The target was a SinR family protein from Prevotella, possibly a single domain of it. Its site combined helices, loops and part of a strand, with aromatic and aliphatic side chains lying among charged ones.

Target sequence: MNKLFIISYDLNSIDKDYNGLYQAIKELAPNAWKHPLESLWCISVDENYTANMIFEKLKQAIDSDDRLFIVDITKADRQGWLARDFWSWIKEL

Starting design, an 86-residue minibinder: MSQEERVKRRLKELRVLILTRVKDRQERLDLLSALYDALVGFYDFQSAMRKARAAGAGGAVIEEIYRMLDAVEASLDRIEAGVRAN

The binder engaged mainly through its second helix. The early turns met the target loop around Trp81, Leu82 and Arg84, the middle met the loop from His35 to Glu38, and the later turns reached the helical residues Asn19, Tyr22, Gln23 and Lys26. All structures and binding outcomes here were computed, and none was measured.

The first candidate combined Leu29Ala with Tyr36Trp and was predicted to strengthen binding. In the binder's second helix, the smaller Ala29 stayed against target Leu82 but no longer reached Trp81, while Trp36 kept the tyrosine's contacts with target His35, Leu37 and Glu38 and lost Pro36. The broader ring may have suited that loop, but neither edit was tested alone. Both were carried forward.

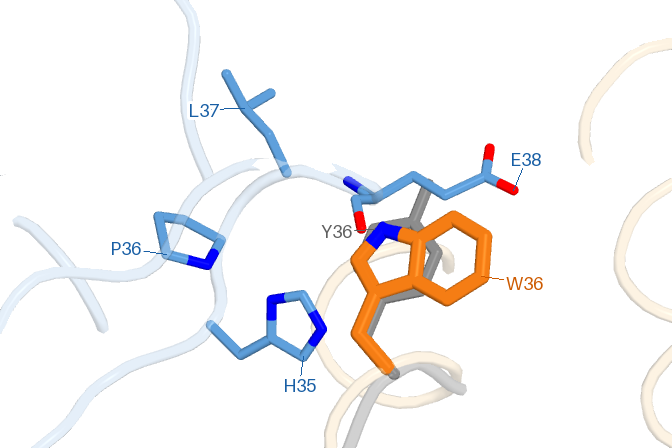
Tyr36Trp is shown beside target His35, Pro36, Leu37 and Glu38, with the old side chain gray, the new one orange and the target residues blue. Here and below, any dashes link polar atoms that lie close in one sampled model; the text counts only contacts that most of the models share.

With Arg15Glu, Arg25Glu and Trp36Phe, predicted affinity fell sharply. The binder could no longer be placed reliably on the target. Previously, Arg15 in its first helix had formed a salt bridge with target Glu38, and Arg25 had rested against target Trp81. Facing Glu38 with another acid was a plausible cause, though the other edits may have contributed. None was kept.

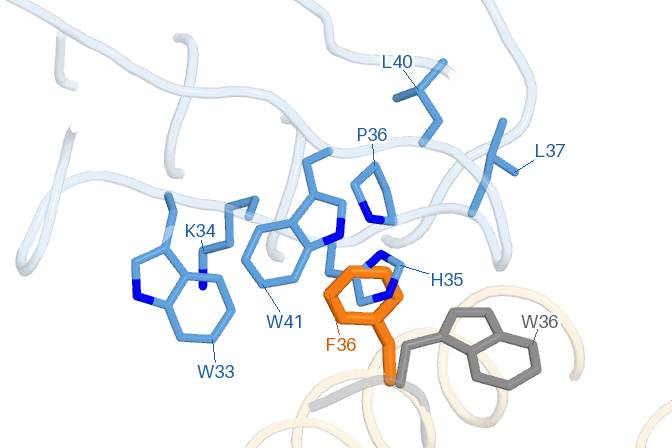
Trp36Phe is overlaid on the earlier design's pose, near target Trp33, His35, Pro36, Leu37 and Trp41.

Asp44Glu, in the second helix, was expected to reduce affinity and was set aside. The longer acid preserved the hydrogen bond to target Gln23 and the salt bridge with Lys26, and added packing against Gln23. However, binder Val40 lost touch with target Lys26, as did binder Ser47 with Gln23, so the extra length may have unsettled its neighbours in this design.

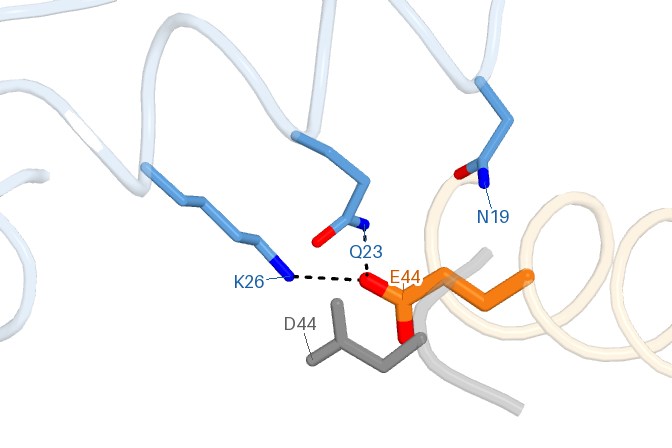
Asp44Glu is shown with target Asn19, Gln23 and Lys26.

The next candidate carried Lys12Ile, Trp36Tyr and Leu39Asn, and its modelled interface deteriorated badly. No dependable bound arrangement emerged, and the edits were dropped. Binder Lys12 had paired with target Asp15, and Leu39 had leaned on target Tyr22. Since the starting design had accommodated tyrosine at 36, the lost charge or the polar replacement for leucine seemed the likelier cause.

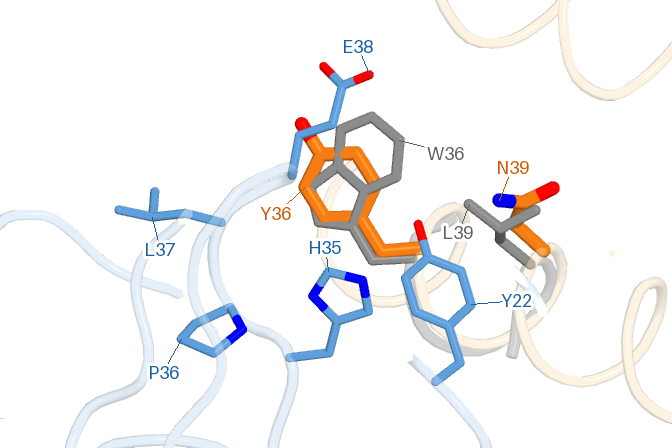
Trp36Tyr and Leu39Asn appear with target Tyr22 and the loop from His35 to Glu38.

Asp37Leu left predicted affinity essentially unchanged. It removed a second-helix negative charge close to target Asp85 and introduced a nonpolar contact with target Trp33. Both changes looked chemically favorable, so the contacts did not explain the lack of gain. Asp37 stayed.

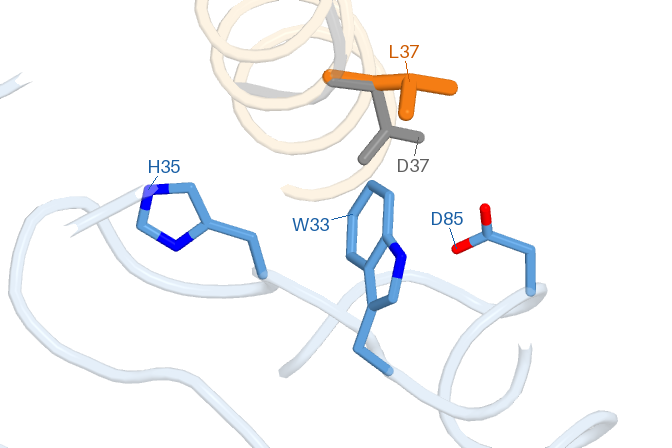
Asp37Leu is shown among target Trp33, His35 and Asp85.

Arg15Gln alone was predicted to weaken binding greatly. Glutamine could form hydrogen bonds but lacked the charge for arginine's salt bridge with target Glu38, and the binder's position became uncertain. This suggested that the pairing helped anchor the whole complex, and Arg15 was retained.

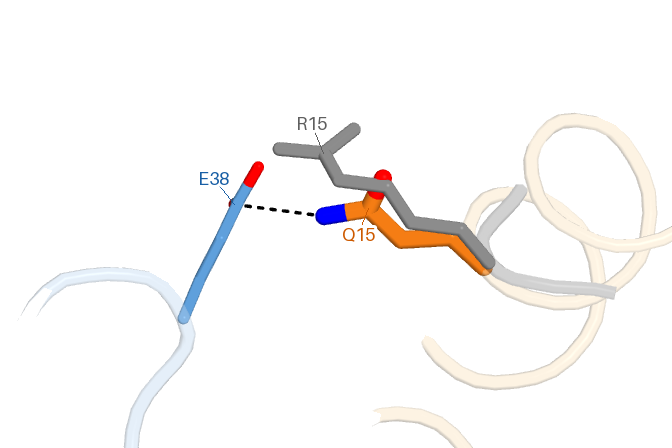
Arg15Gln is shown opposite target Glu38.

When Asp30Trp and Tyr43Phe were made together, predicted affinity dropped steeply. The model gave no trustworthy placement, and neither edit was adopted. Binder Asp30 had sat against target Ala83 and Arg84, holding the latter by both a salt bridge and a hydrogen bond to its backbone. Binder Tyr43 had contacted target Tyr18, Asn19 and Tyr22. Exchanging a small acid for a bulky ring was the more drastic change, but its effect was not isolated.

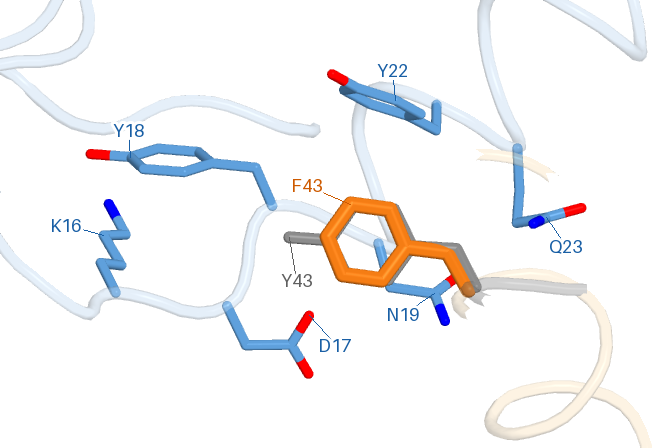
Tyr43Phe is overlaid on the earlier design's pose, near target Tyr18, Asn19, Tyr22 and Gln23.

Ser33Met, midway along the second helix, improved the modelled interface. Serine had only grazed target His35, Pro36, Ala83 and Asp85, whereas methionine settled against all of them and reached Phe86. Its long, flexible, nonpolar side chain probably filled space between the two target loops. Binder Asp37 also ceased to lie near the like-charged Asp85. This candidate became the best design so far.

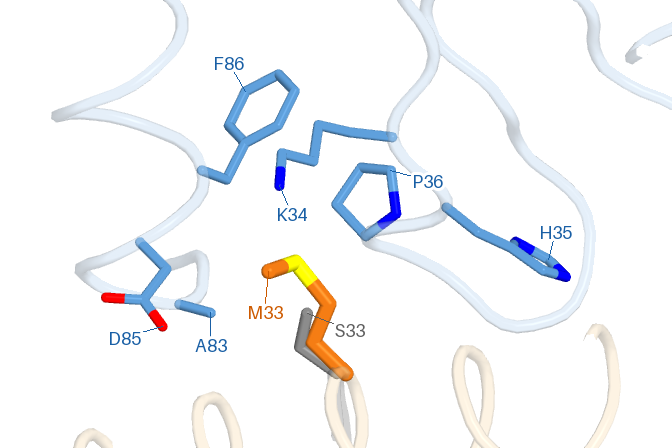
Ser33Met is shown with target His35, Pro36, Ala83, Asp85 and Phe86.

Asp44Glu was then tried with Met33 in place, and was predicted to weaken binding. The salt bridge with target Lys26 survived, but the hydrogen bond to Gln23 disappeared. The longer side chain apparently fitted less well in this setting too, and aspartate remained.

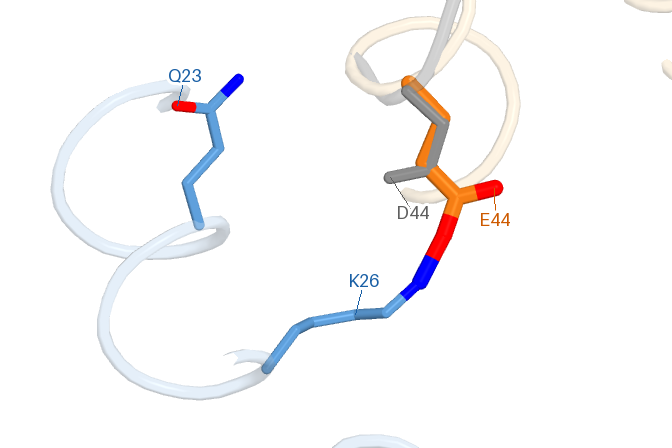
Asp44Glu appears beside target Gln23 and Lys26.

A candidate pairing Glu27Arg with Val40Ala was expected to reduce affinity. Reversing the charge at binder position 27 removed its salt bridge with target Arg84. Binder Val40 had nestled among target Tyr22, Lys26, Trp33 and Trp41, while alanine packed only against Tyr22 and made a backbone hydrogen bond to Lys26. Either loss could have mattered, and both edits were discarded.

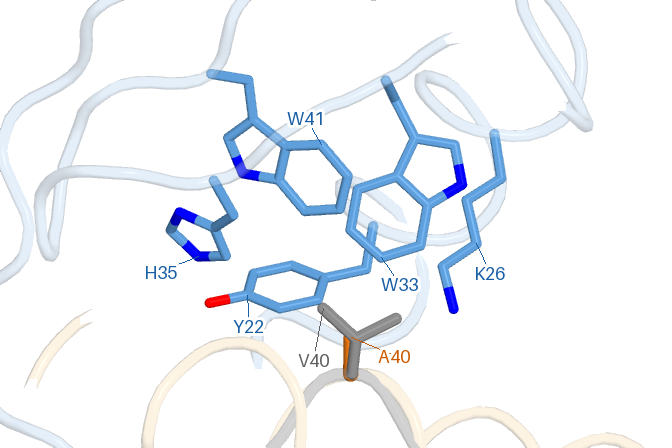
Val40Ala is shown with target Tyr22, Lys26, Trp33, His35 and Trp41.

Arg15His, Met33Thr and Leu39Met together brought a large fall in predicted affinity and were not kept. The new contacts could not be read, because the binding geometry was unreliable. Histidine, shorter and usually neutral, probably could not replace arginine opposite target Glu38, and threonine lacked methionine's reach between the loops. The share due to Leu39Met, beside target Tyr22, was unknown.

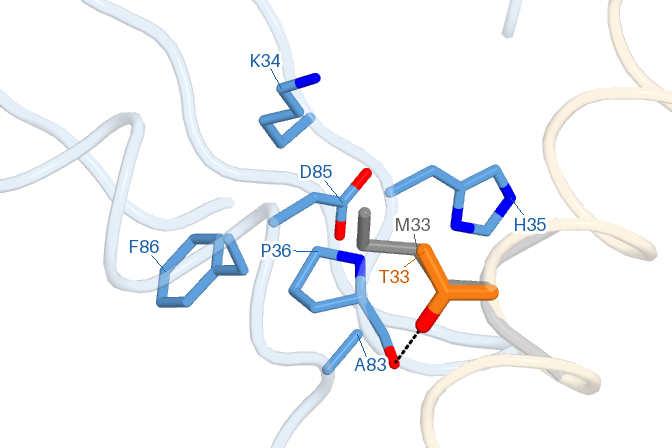
Met33Thr appears among target His35, Pro36, Ala83, Asp85 and Phe86.

Val61Thr made no appreciable difference to the modelled interface. This position lay in the binder's third helix, where neither side chain made lasting contact with the target. Valine was kept.

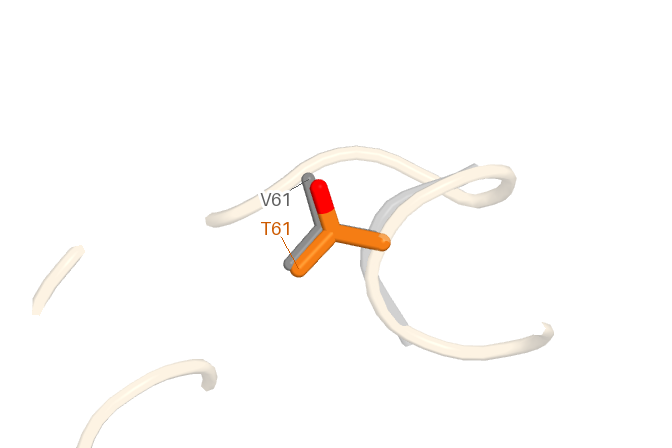
Val61Thr is shown with no target residue near enough to draw.

The combination of Arg28Gln, Ala34Pro and Asp44Glu was expected to enhance affinity, and it became the best design so far. Binder positions 28 and 34 had no consistent target partner before or after. Glu44 kept the bonds to target Gln23 and Lys26 and also packed against Gln23. Elsewhere, binder Ser47 gained contact with target Asn19, and binder Arg50 formed a salt bridge with target Asp17. Binder Asp30, Leu39 and Val40 lost their packing against target Ala83, Tyr22 and Lys26, respectively.

Because Asp44Glu alone had twice been unfavorable, the gain probably depended on one or both accompanying edits. Proline can bend a helix and might have repositioned this one, but no candidate tested it separately.

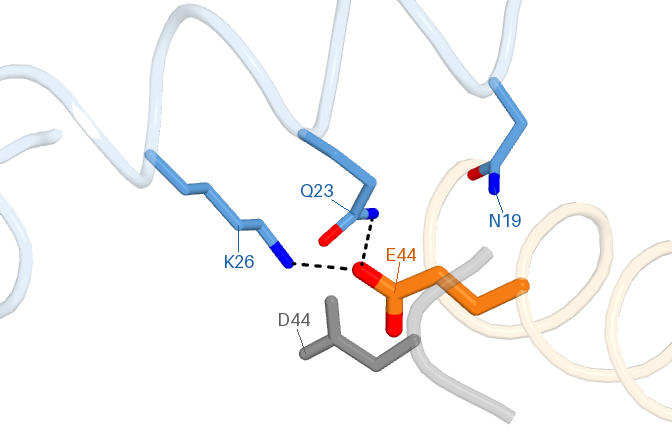
Asp44Glu is shown near target Asn19, Gln23 and Lys26.

With Ser47Tyr, late in the second helix, the modelled interface deteriorated. Tyrosine touched target Asn19 just as serine had, while binder Glu44 lost its packing against target Gln23. The ring seemed to add bulk without finding a new partner, and Ser47 stayed.

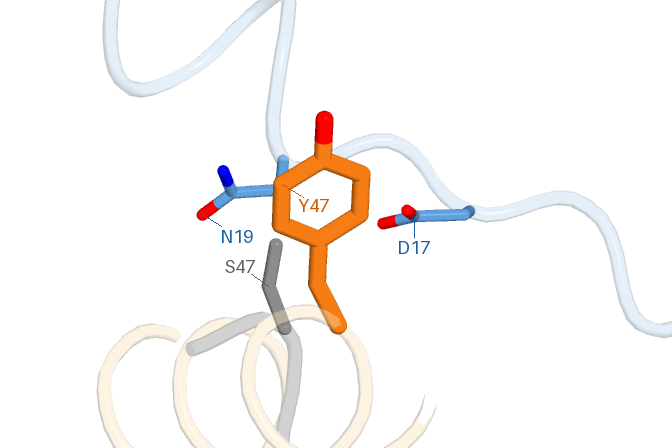
Ser47Tyr appears with target Asp17 and Asn19.

Tyr43Ser was predicted to strengthen binding and was carried forward. By this stage the binder's tyrosine lay against only target Tyr22, and serine maintained that contact, although binder Glu44 stopped packing against Gln23. The large ring may have become an awkward fit, but the contacts did not clearly explain the gain.

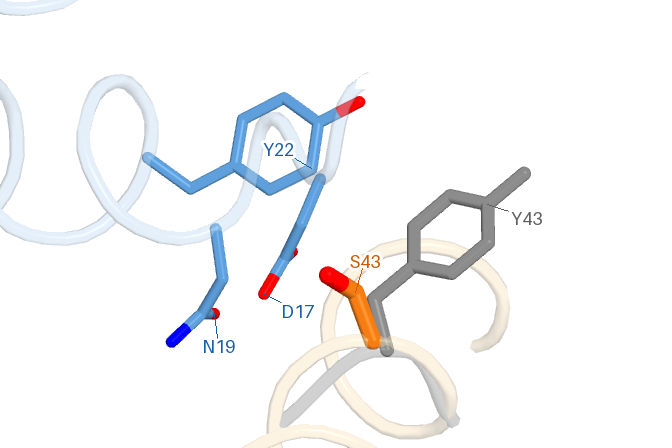
Tyr43Ser is shown with target Asp17, Asn19 and Tyr22.

After Leu17Gln, Leu19Lys and Glu63Ala, predicted affinity stayed about level. Binder positions 17 and 19 lay in the first helix and 63 in the third, and none engaged the target steadily in either form. These edits were not adopted.

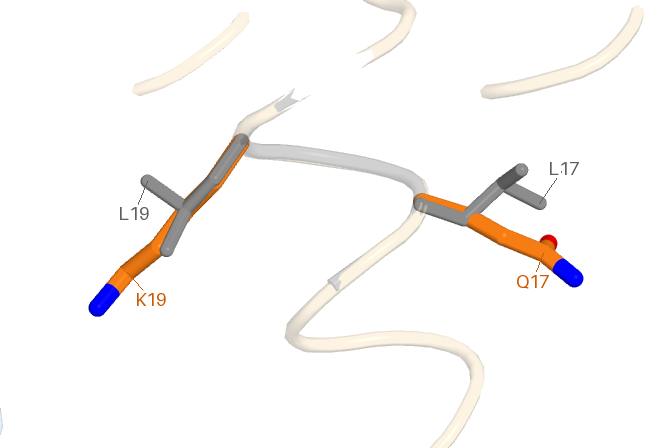
Leu17Gln and Leu19Lys are shown with no target residue close enough to include.

The best design overall was the candidate that introduced Tyr43Ser, which also carried Arg28Gln, Leu29Ala, Ser33Met, Ala34Pro, Tyr36Trp and Asp44Glu. It was predicted to bind far more strongly than the starting design, and its interface was modelled with confidence.

Final sequence: MSQEERVKRRLKELRVLILTRVKDRQEQADLLMPLWDALVGFSEFQSAMRKARAAGAGGAVIEEIYRMLDAVEASLDRIEAGVRAN

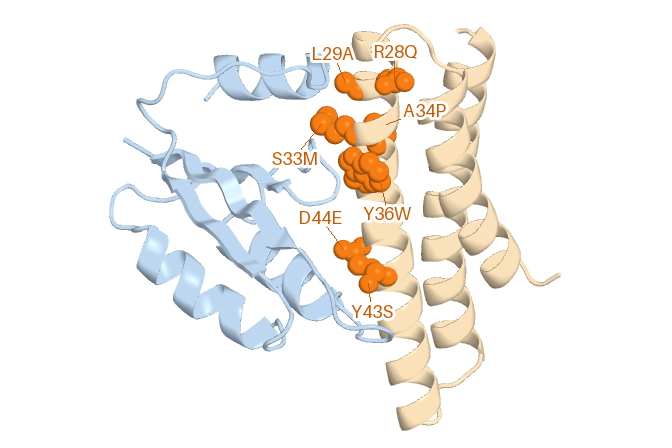
The whole final complex is shown with the target pale blue, the binder pale orange and the side chains that differ from the start as orange spheres.

For this target, the predictions favored a helix with a nonpolar middle and charged partners on either side, supported by binder Arg15 opposite target Glu38. Single edits gave the clearest support to that arginine, to methionine at binder position 33 between the target loops, and to serine over tyrosine at 43 and 47 in the later designs. Combined edits pointed less firmly to acids at 27 and 30 facing target Arg84, tryptophan at 36 against the His35 loop, and valine at 40 against target Tyr22 and Trp41. Binder position 44 met target Gln23 and Lys26 with an acid, and glutamate was part of a gain only alongside Gln28 and Pro34. The predictions argued against removing the positive charge at 15 or adding a bulky ring at 47 and, more tentatively, against replacing the acids facing Arg84 or shrinking the side chain at 40.